# Editing a nanobody against a PRC-barrel domain protein

The starting design is a 117-residue nanobody (VHH) that sits across two patches of its target, a PRC-barrel domain-containing protein from candidate-phyla bacteria. Every structure here, and every gain, loss or tie, is a computed estimate rather than a measurement.

Target sequence: MLQLSDFLVNRQVLSLRAGSPVAIAQQPIINPNNLTVEGFYCVELAEKKPLILLCQDIREILRDGFVVDDVERLVETNDLVRLKDVIELRFELIGKPVVTVDKEKVGKISDYAVETNTMSIQKLYAAQSILRNFTGGSLSIDRNQVQEITPRRIVISELLKGTPATAPTVA

Starting nanobody: QLQLVESGGGLVQAGGSLRLSCTASGSTSKMGWFRQGPGKEREFVAYIRVGYGSTYYADSVKGRFTISRDNAKNTLYLQMNSLKSEDTAVYYCAAIPYGTEDPTAVWGKGTRVTVSS

Backbone model:
Amino acid sequence: MLQLSDFLVNRQVLSLRAGSPVAIAQQPIINPNNLTVEGFYCVELAEKKPLILLCQDIREILRDGFVVDDVERLVETNDLVRLKDVIELRFELIGKPVVTVDKEKVGKISDYAVETNTMSIQKLYAAQSILRNFTGGSLSIDRNQVQEITPRRIVISELLKGTPATAPTVA
Amino acid sequence: QLQLVESGGGLVQAGGSLRLSCTASGSTSKMGWFRQGPGKEREFVAYIRVGYGSTYYADSVKGRFTISRDNAKNTLYLQMNSLKSEDTAVYYCAAIPYGTEDPTAVWGKGTRVTVSS
């Protein structure tokens, strides 16, 4: 199921053992090297403790939140080995400038869509203005168009032009 | 399926205040206000990310307008203070439905605001 980025913000973490919410997943941890969501920055409800939810520990994604076996599956940042390098990048996708391989400016990332079964970012949306974003004037960028991601910008190939990201399909 | 109903527009003297309301019939991920003045193109005014709560304003309204939302009523507000004649416009509510992959907004019919000298 493909979902826009706000689906991944401020979600409940639901414990099977407790039968109730135990944390809030505040925002996703994005790995720019493979365009995936690796986990979530969380705050535990009981003590307001900052924790990390790894995507591998999610049993099910419900409308109300992310299901885990137990709150003990949430980990402290200091206990991470692999994901620590991703967290240290402090990568932010929204607002990142987008250019073509010919260095033509496209706009800035206004949103993205995640396949929730894989936590893979499948589409990026770039817009030159907030109005263009809301009116369907955003450029839809498939993940396979992404050539390079740096701290300063995203470089894309030009595959097919003339179709806006959200243009209506008229039959 | 998502429907937006605006209210609160009217005639007001320069320097005055109005509050616009927009009630959504379903869940939204982003909501905002846009306006179109006489002889002008539609322009951005303010928007809010519903889940995160962050707000964004056009430079022309910063400090004068406040966007807010009542989650229980599923209602977006725009408090407009220190109104100027250049704020005269039809104000549109727009929202992106929650749970979509498509960032294209649904739009309300608009509410007219006229600021007199």

Numbering runs sequentially along each chain and does not follow an antibody scheme.

One patch is a hydrophobic helical stretch carrying target I130, L131 and F134. Binder F34, Y47, A94, I96, A105 and W107 surround F134, and A105 also makes a backbone-to-backbone hydrogen bond with it. The other patch is more polar: binder K30 and R49 form salt bridges with target D111 and D6, respectively, while binder G51, Y52, Y98 and T100 meet the target's N-terminal segment.

## 1. G to Y at position 99

Binder G99 only grazes target Q3. With tyrosine, the design ranks about the same, so the starting design stays. The ring rests against Q3, but the pose shifts and binder A105 loses its hydrogen bond to target F134. Gains and losses may cancel.

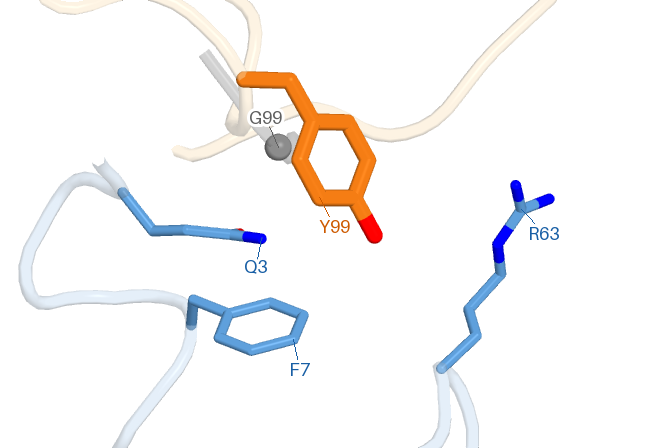
G to Y at position 99, with the old residue in gray, the new one in orange and target Q3, F7 and R63 in blue. Only one of the repeated predictions is pictured each time, with dashes for its possible hydrogen bonds; the discussion ignores those that don't recur across predictions.

## 2. P to Q at position 103

Binder P103 lies against target Y125. Glutamine is favored by the calculation, and this becomes the best design so far. It only brushes target L4, D111, N133 and S138, so the benefit is probably indirect, perhaps from a freer loop. Binder K30 and R49 now hydrogen-bond to the target's S110 backbone, and K30 reaches target F134 while giving up its salt bridge.

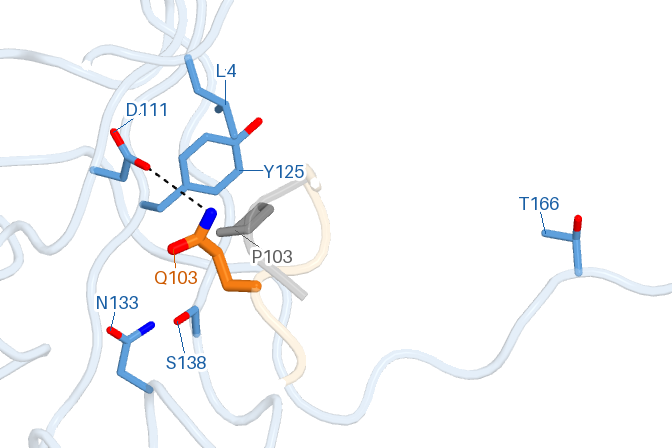
P to Q at position 103, with target L4, D111, Y125, N133 and S138.

## 3. Y to W at position 47

Binder Y47 contacts target I130 and F134. The tryptophan design ranks far worse and is dropped. It has no reliable placement, so its contacts cannot be read. The larger ring may not fit beside the helix.

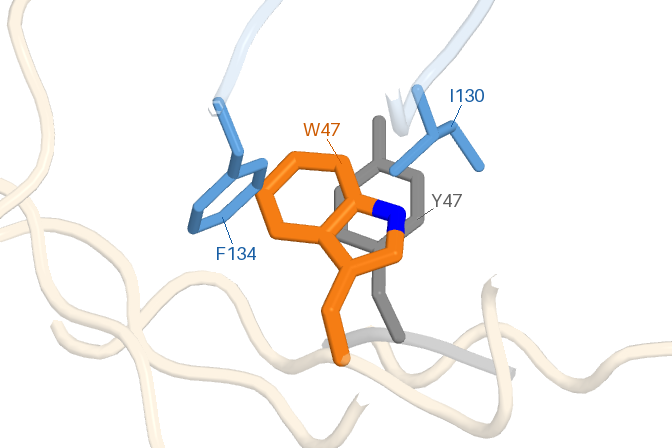
Y to W at position 47, with target I130 and F134.

## 4. R to Y at position 49

Binder R49 now lies along target I94 and hydrogen-bonds to the S110 backbone. The calculation disfavors tyrosine, so arginine stays. The ring keeps the I94 contact but not the hydrogen bond, and the bond from binder A105 to target F134 also goes. Packing alone seems insufficient here.

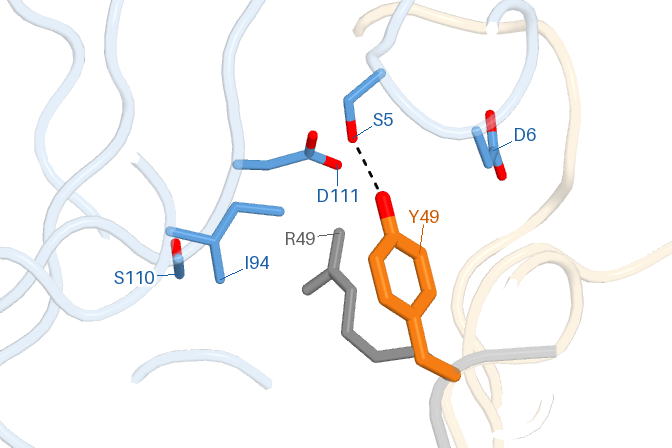
R to Y at position 49, with target D6, I94, S110 and D111.

## 5. S to D at position 29

Binder S29 makes only glancing contact with target D6. Aspartate ranks worse and is not kept. It presses against D6, putting a negative charge near both that residue and target D111. Binder K30 regains its salt bridge, but added bulk and repulsion probably outweigh this.

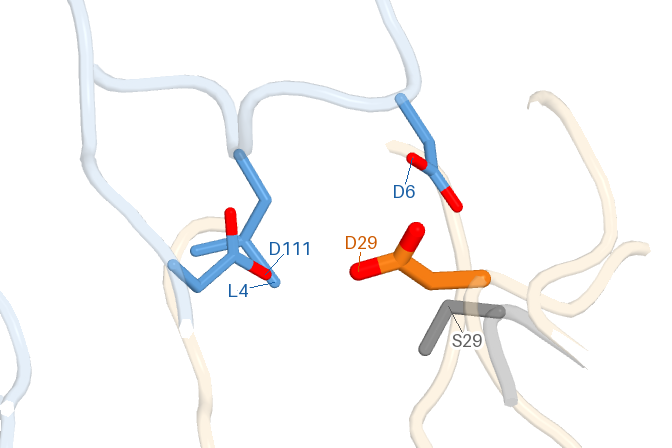
S to D at position 29, with target L4, D6 and D111.

## 6. T to V at position 104

Binder T104 sits at the edge of target G136. Valine, similar in shape, is strongly disfavored, and threonine remains. The new side chain just skims target F134 and G136, so the contacts do not explain the drop.

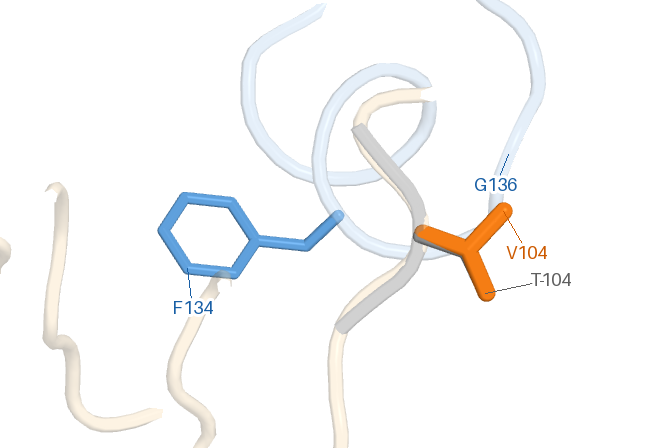
T to V at position 104, with target F134 and G136.

## 7. A to V at position 94

Binder A94 helps line the pocket around target F134. With valine the design ranks far worse and is set aside. Valine still touches F134, but binder W107 loses its contact with that residue and A105 its hydrogen bond. The extra methyl groups may keep the ring from seating fully.

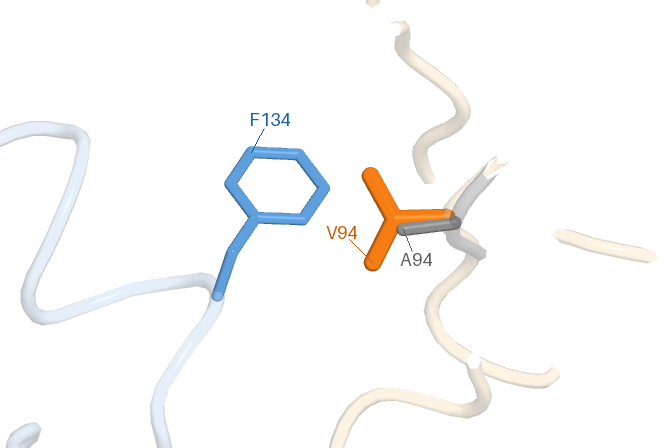
A to V at position 94 beside target F134, with the old binder laid onto the new pose.

## 8. R to S at position 49

This edit shortens the binder side chain that reaches target I94 and the S110 backbone. It is heavily disfavored by the calculation and discarded. No dependable pose emerges, plausibly because serine cannot span the gap that arginine crosses.

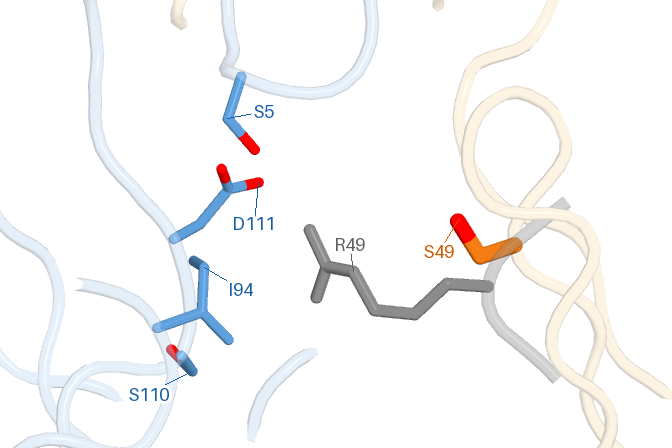
R to S at position 49, with target S5, I94, S110 and D111.

## 9. S to H at position 29

Histidine replaces the binder serine that lightly touches target D6. The design ranks far worse, so serine stays. The complex cannot be modelled with confidence, but together with the aspartate result, this suggests there is little room for a larger residue.

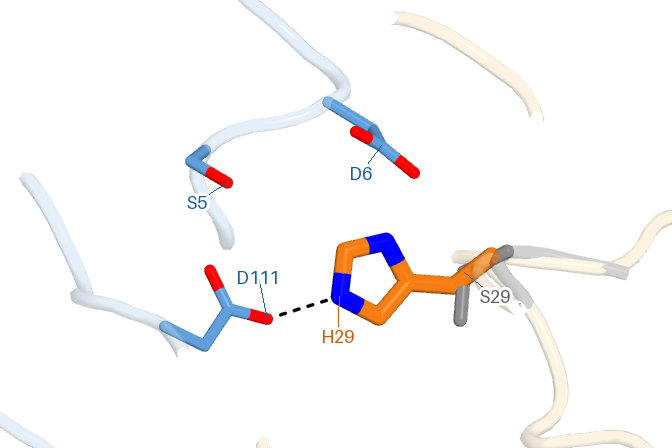
S to H at position 29, with target S5, D6 and D111.

## 10. T to F at position 100

In the best design so far, binder T100 only brushes target L4. The calculation strongly disfavors phenylalanine, and the edit is dropped. The new residue contacts target L2, Q3, L4 and A113, and its backbone hydrogen-bonds to Y125. Meanwhile, binder G51 and Y52 lose their hydrogen bonds to target N10 and S5. The local gain appears to disturb the fit along the N-terminal segment.

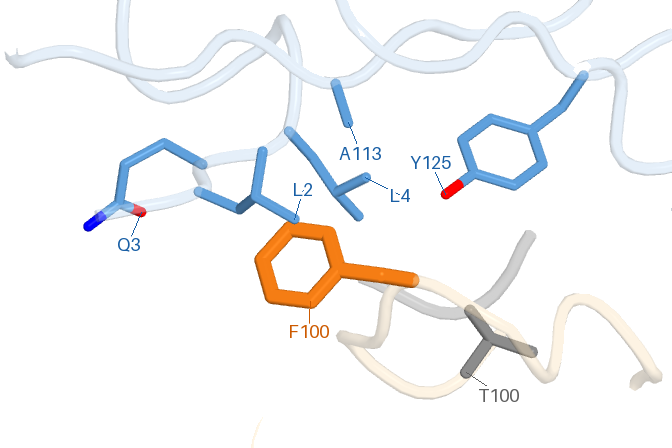
T to F at position 100, with target L2, Q3, L4, A113 and Y125, and the old binder laid onto the new pose.

## 11. G to R at position 51

Binder G51 hydrogen-bonds through its backbone to target N10. Arginine ranks better and joins Q103 in the best design so far. It keeps that bond, lies against target D6 and adds hydrogen bonds to the V9 and N10 backbone. Its guanidinium group suits backbone carbonyls, which apparently makes up for the like charge of target R11 nearby.

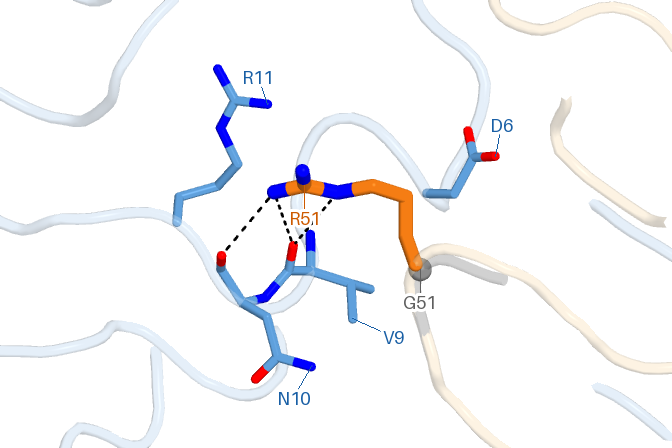
G to R at position 51, with target D6, V9, N10 and R11.

## 12. Y to N at position 98

Binder Y98 now rests on target D6. Asparagine is strongly disfavored and is not carried forward. It scarcely reaches target L4 and D6, and binder A105 loses its hydrogen bond to target F134. Contacts gained elsewhere do not compensate, suggesting that the ring helps brace this loop.

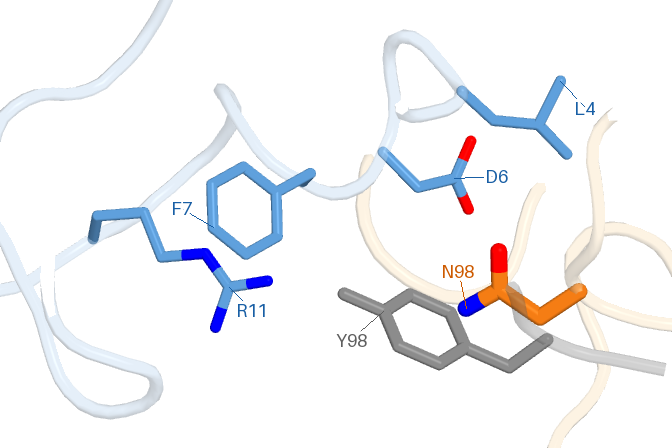
Y to N at position 98, with target L4, D6, F7 and R11.

## 13. R to N at position 51

Binder R51 contacts target D6 and bonds to the V9 and N10 backbone. The asparagine design ranks worse, leaving arginine in place. Asparagine keeps the bond from its own backbone to N10 and still touches D6, but its side chain bonds to the D6 backbone instead. Arginine's longer reach probably matters, although binder K30 and R49 also rearrange.

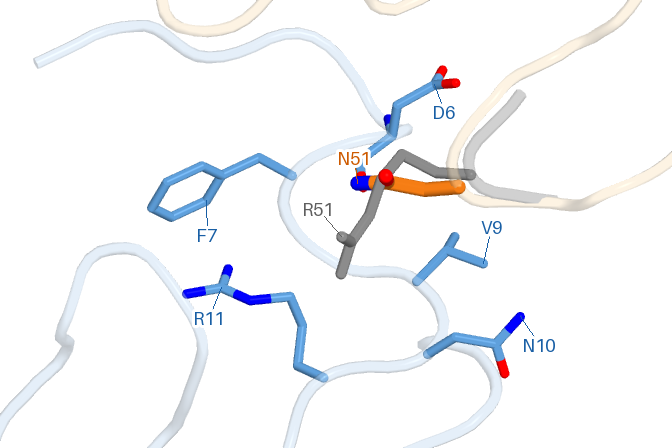
R to N at position 51, with target D6, V9, N10 and R11.

## 14. Y to T at position 52

Binder Y52 hydrogen-bonds to target S5 and lies against D6 and V9. Threonine ranks far worse and is rejected, with no trustworthy pose to inspect. It retains a hydroxyl but likely lacks the reach and surface of the ring.

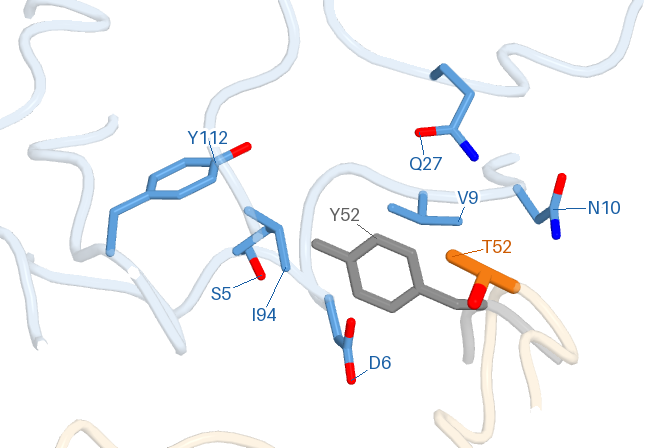
Y to T at position 52, with target S5, D6, V9 and N10.

## 15. R to Q at position 49

Glutamine takes the place of the binder arginine that contacts target I94 and S110. The calculation disfavors it by a wide margin, so arginine is retained. Glutamine hardly reaches I94 and misses the S110 backbone, while binder K30 and A105 lose interactions with the target helix. Taken with tyrosine and serine, this points to a need for both length and a charged hydrogen-bond donor.

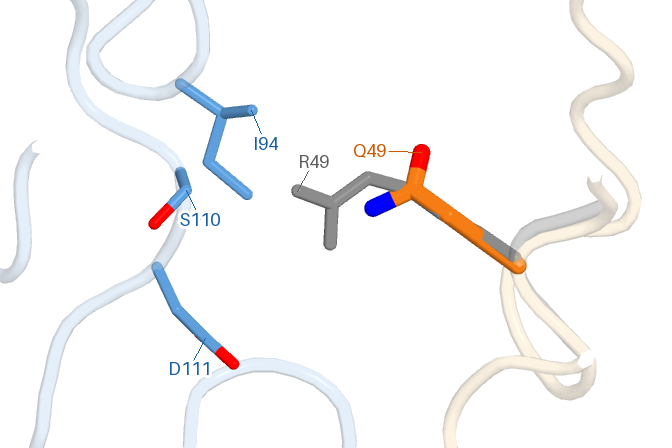
R to Q at position 49, with target I94, S110 and D111.

## 16. A to W at position 105

Binder A105 touches target F134 and pairs with its backbone. With tryptophan, the design ranks far worse and is not kept. Its placement is uncertain, but such a bulky side chain may stop the backbones from approaching each other.

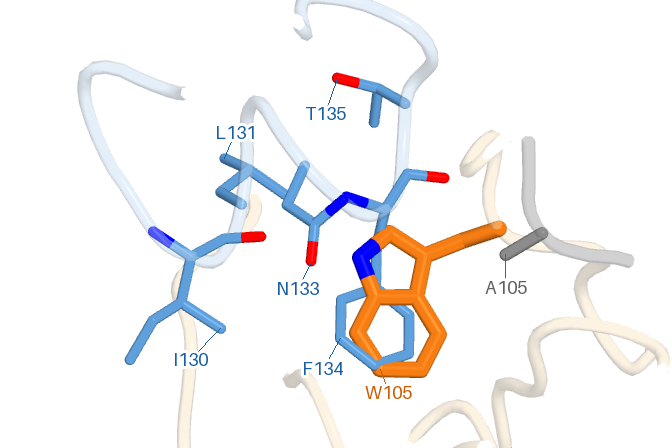
A to W at position 105, laid onto the earlier design's pose, with target I130, L131, N133, F134 and T135.

## The best design and what the target wants

The best design overall carries P to Q at position 103 and G to R at position 51. It ranks far better than the start, and its interface is predicted with confidence.

Final nanobody: QLQLVESGGGLVQAGGSLRLSCTASGSTSKMGWFRQGPGKEREFVAYIRVRYGSTYYADSVKGRFTISRDNAKNTLYLQMNSLKSEDTAVYYCAAIPYGTEDQTAVWGKGTRVTVSS

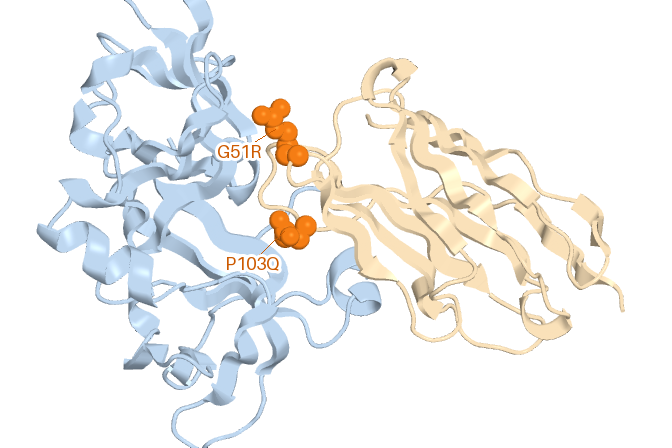
The final complex, with the target in pale blue, the binder in pale orange and the side chains that differ from the start as orange spheres.

The predictions favor a close-fitting hydrophobic cradle for target I130, L131 and F134. Binder F34, F44, Y47, I96 and W107 supply the large side chains, while positions 94 and 105 do better as alanine. Adding bulk at 47, 94 or 105 is strongly disfavored.

On the polar patch, they favor long hydrogen-bond donors that reach the target's backbone: binder K30 and R49 to target S110, and binder R51 to target V9 and N10. Binder tyrosines 52 and 98 cover target D6, and binder E101 pairs with target K123. Glutamine is preferred to proline at binder position 103, and threonine to valine at 104, though direct contacts explain neither preference.

The predictions argue against replacing the binder's arginines at 49 and 51, shrinking its tyrosines at 52 and 98, enlarging S29 or making it acidic, and putting phenylalanine at 100, where new local contacts come at the expense of existing ones.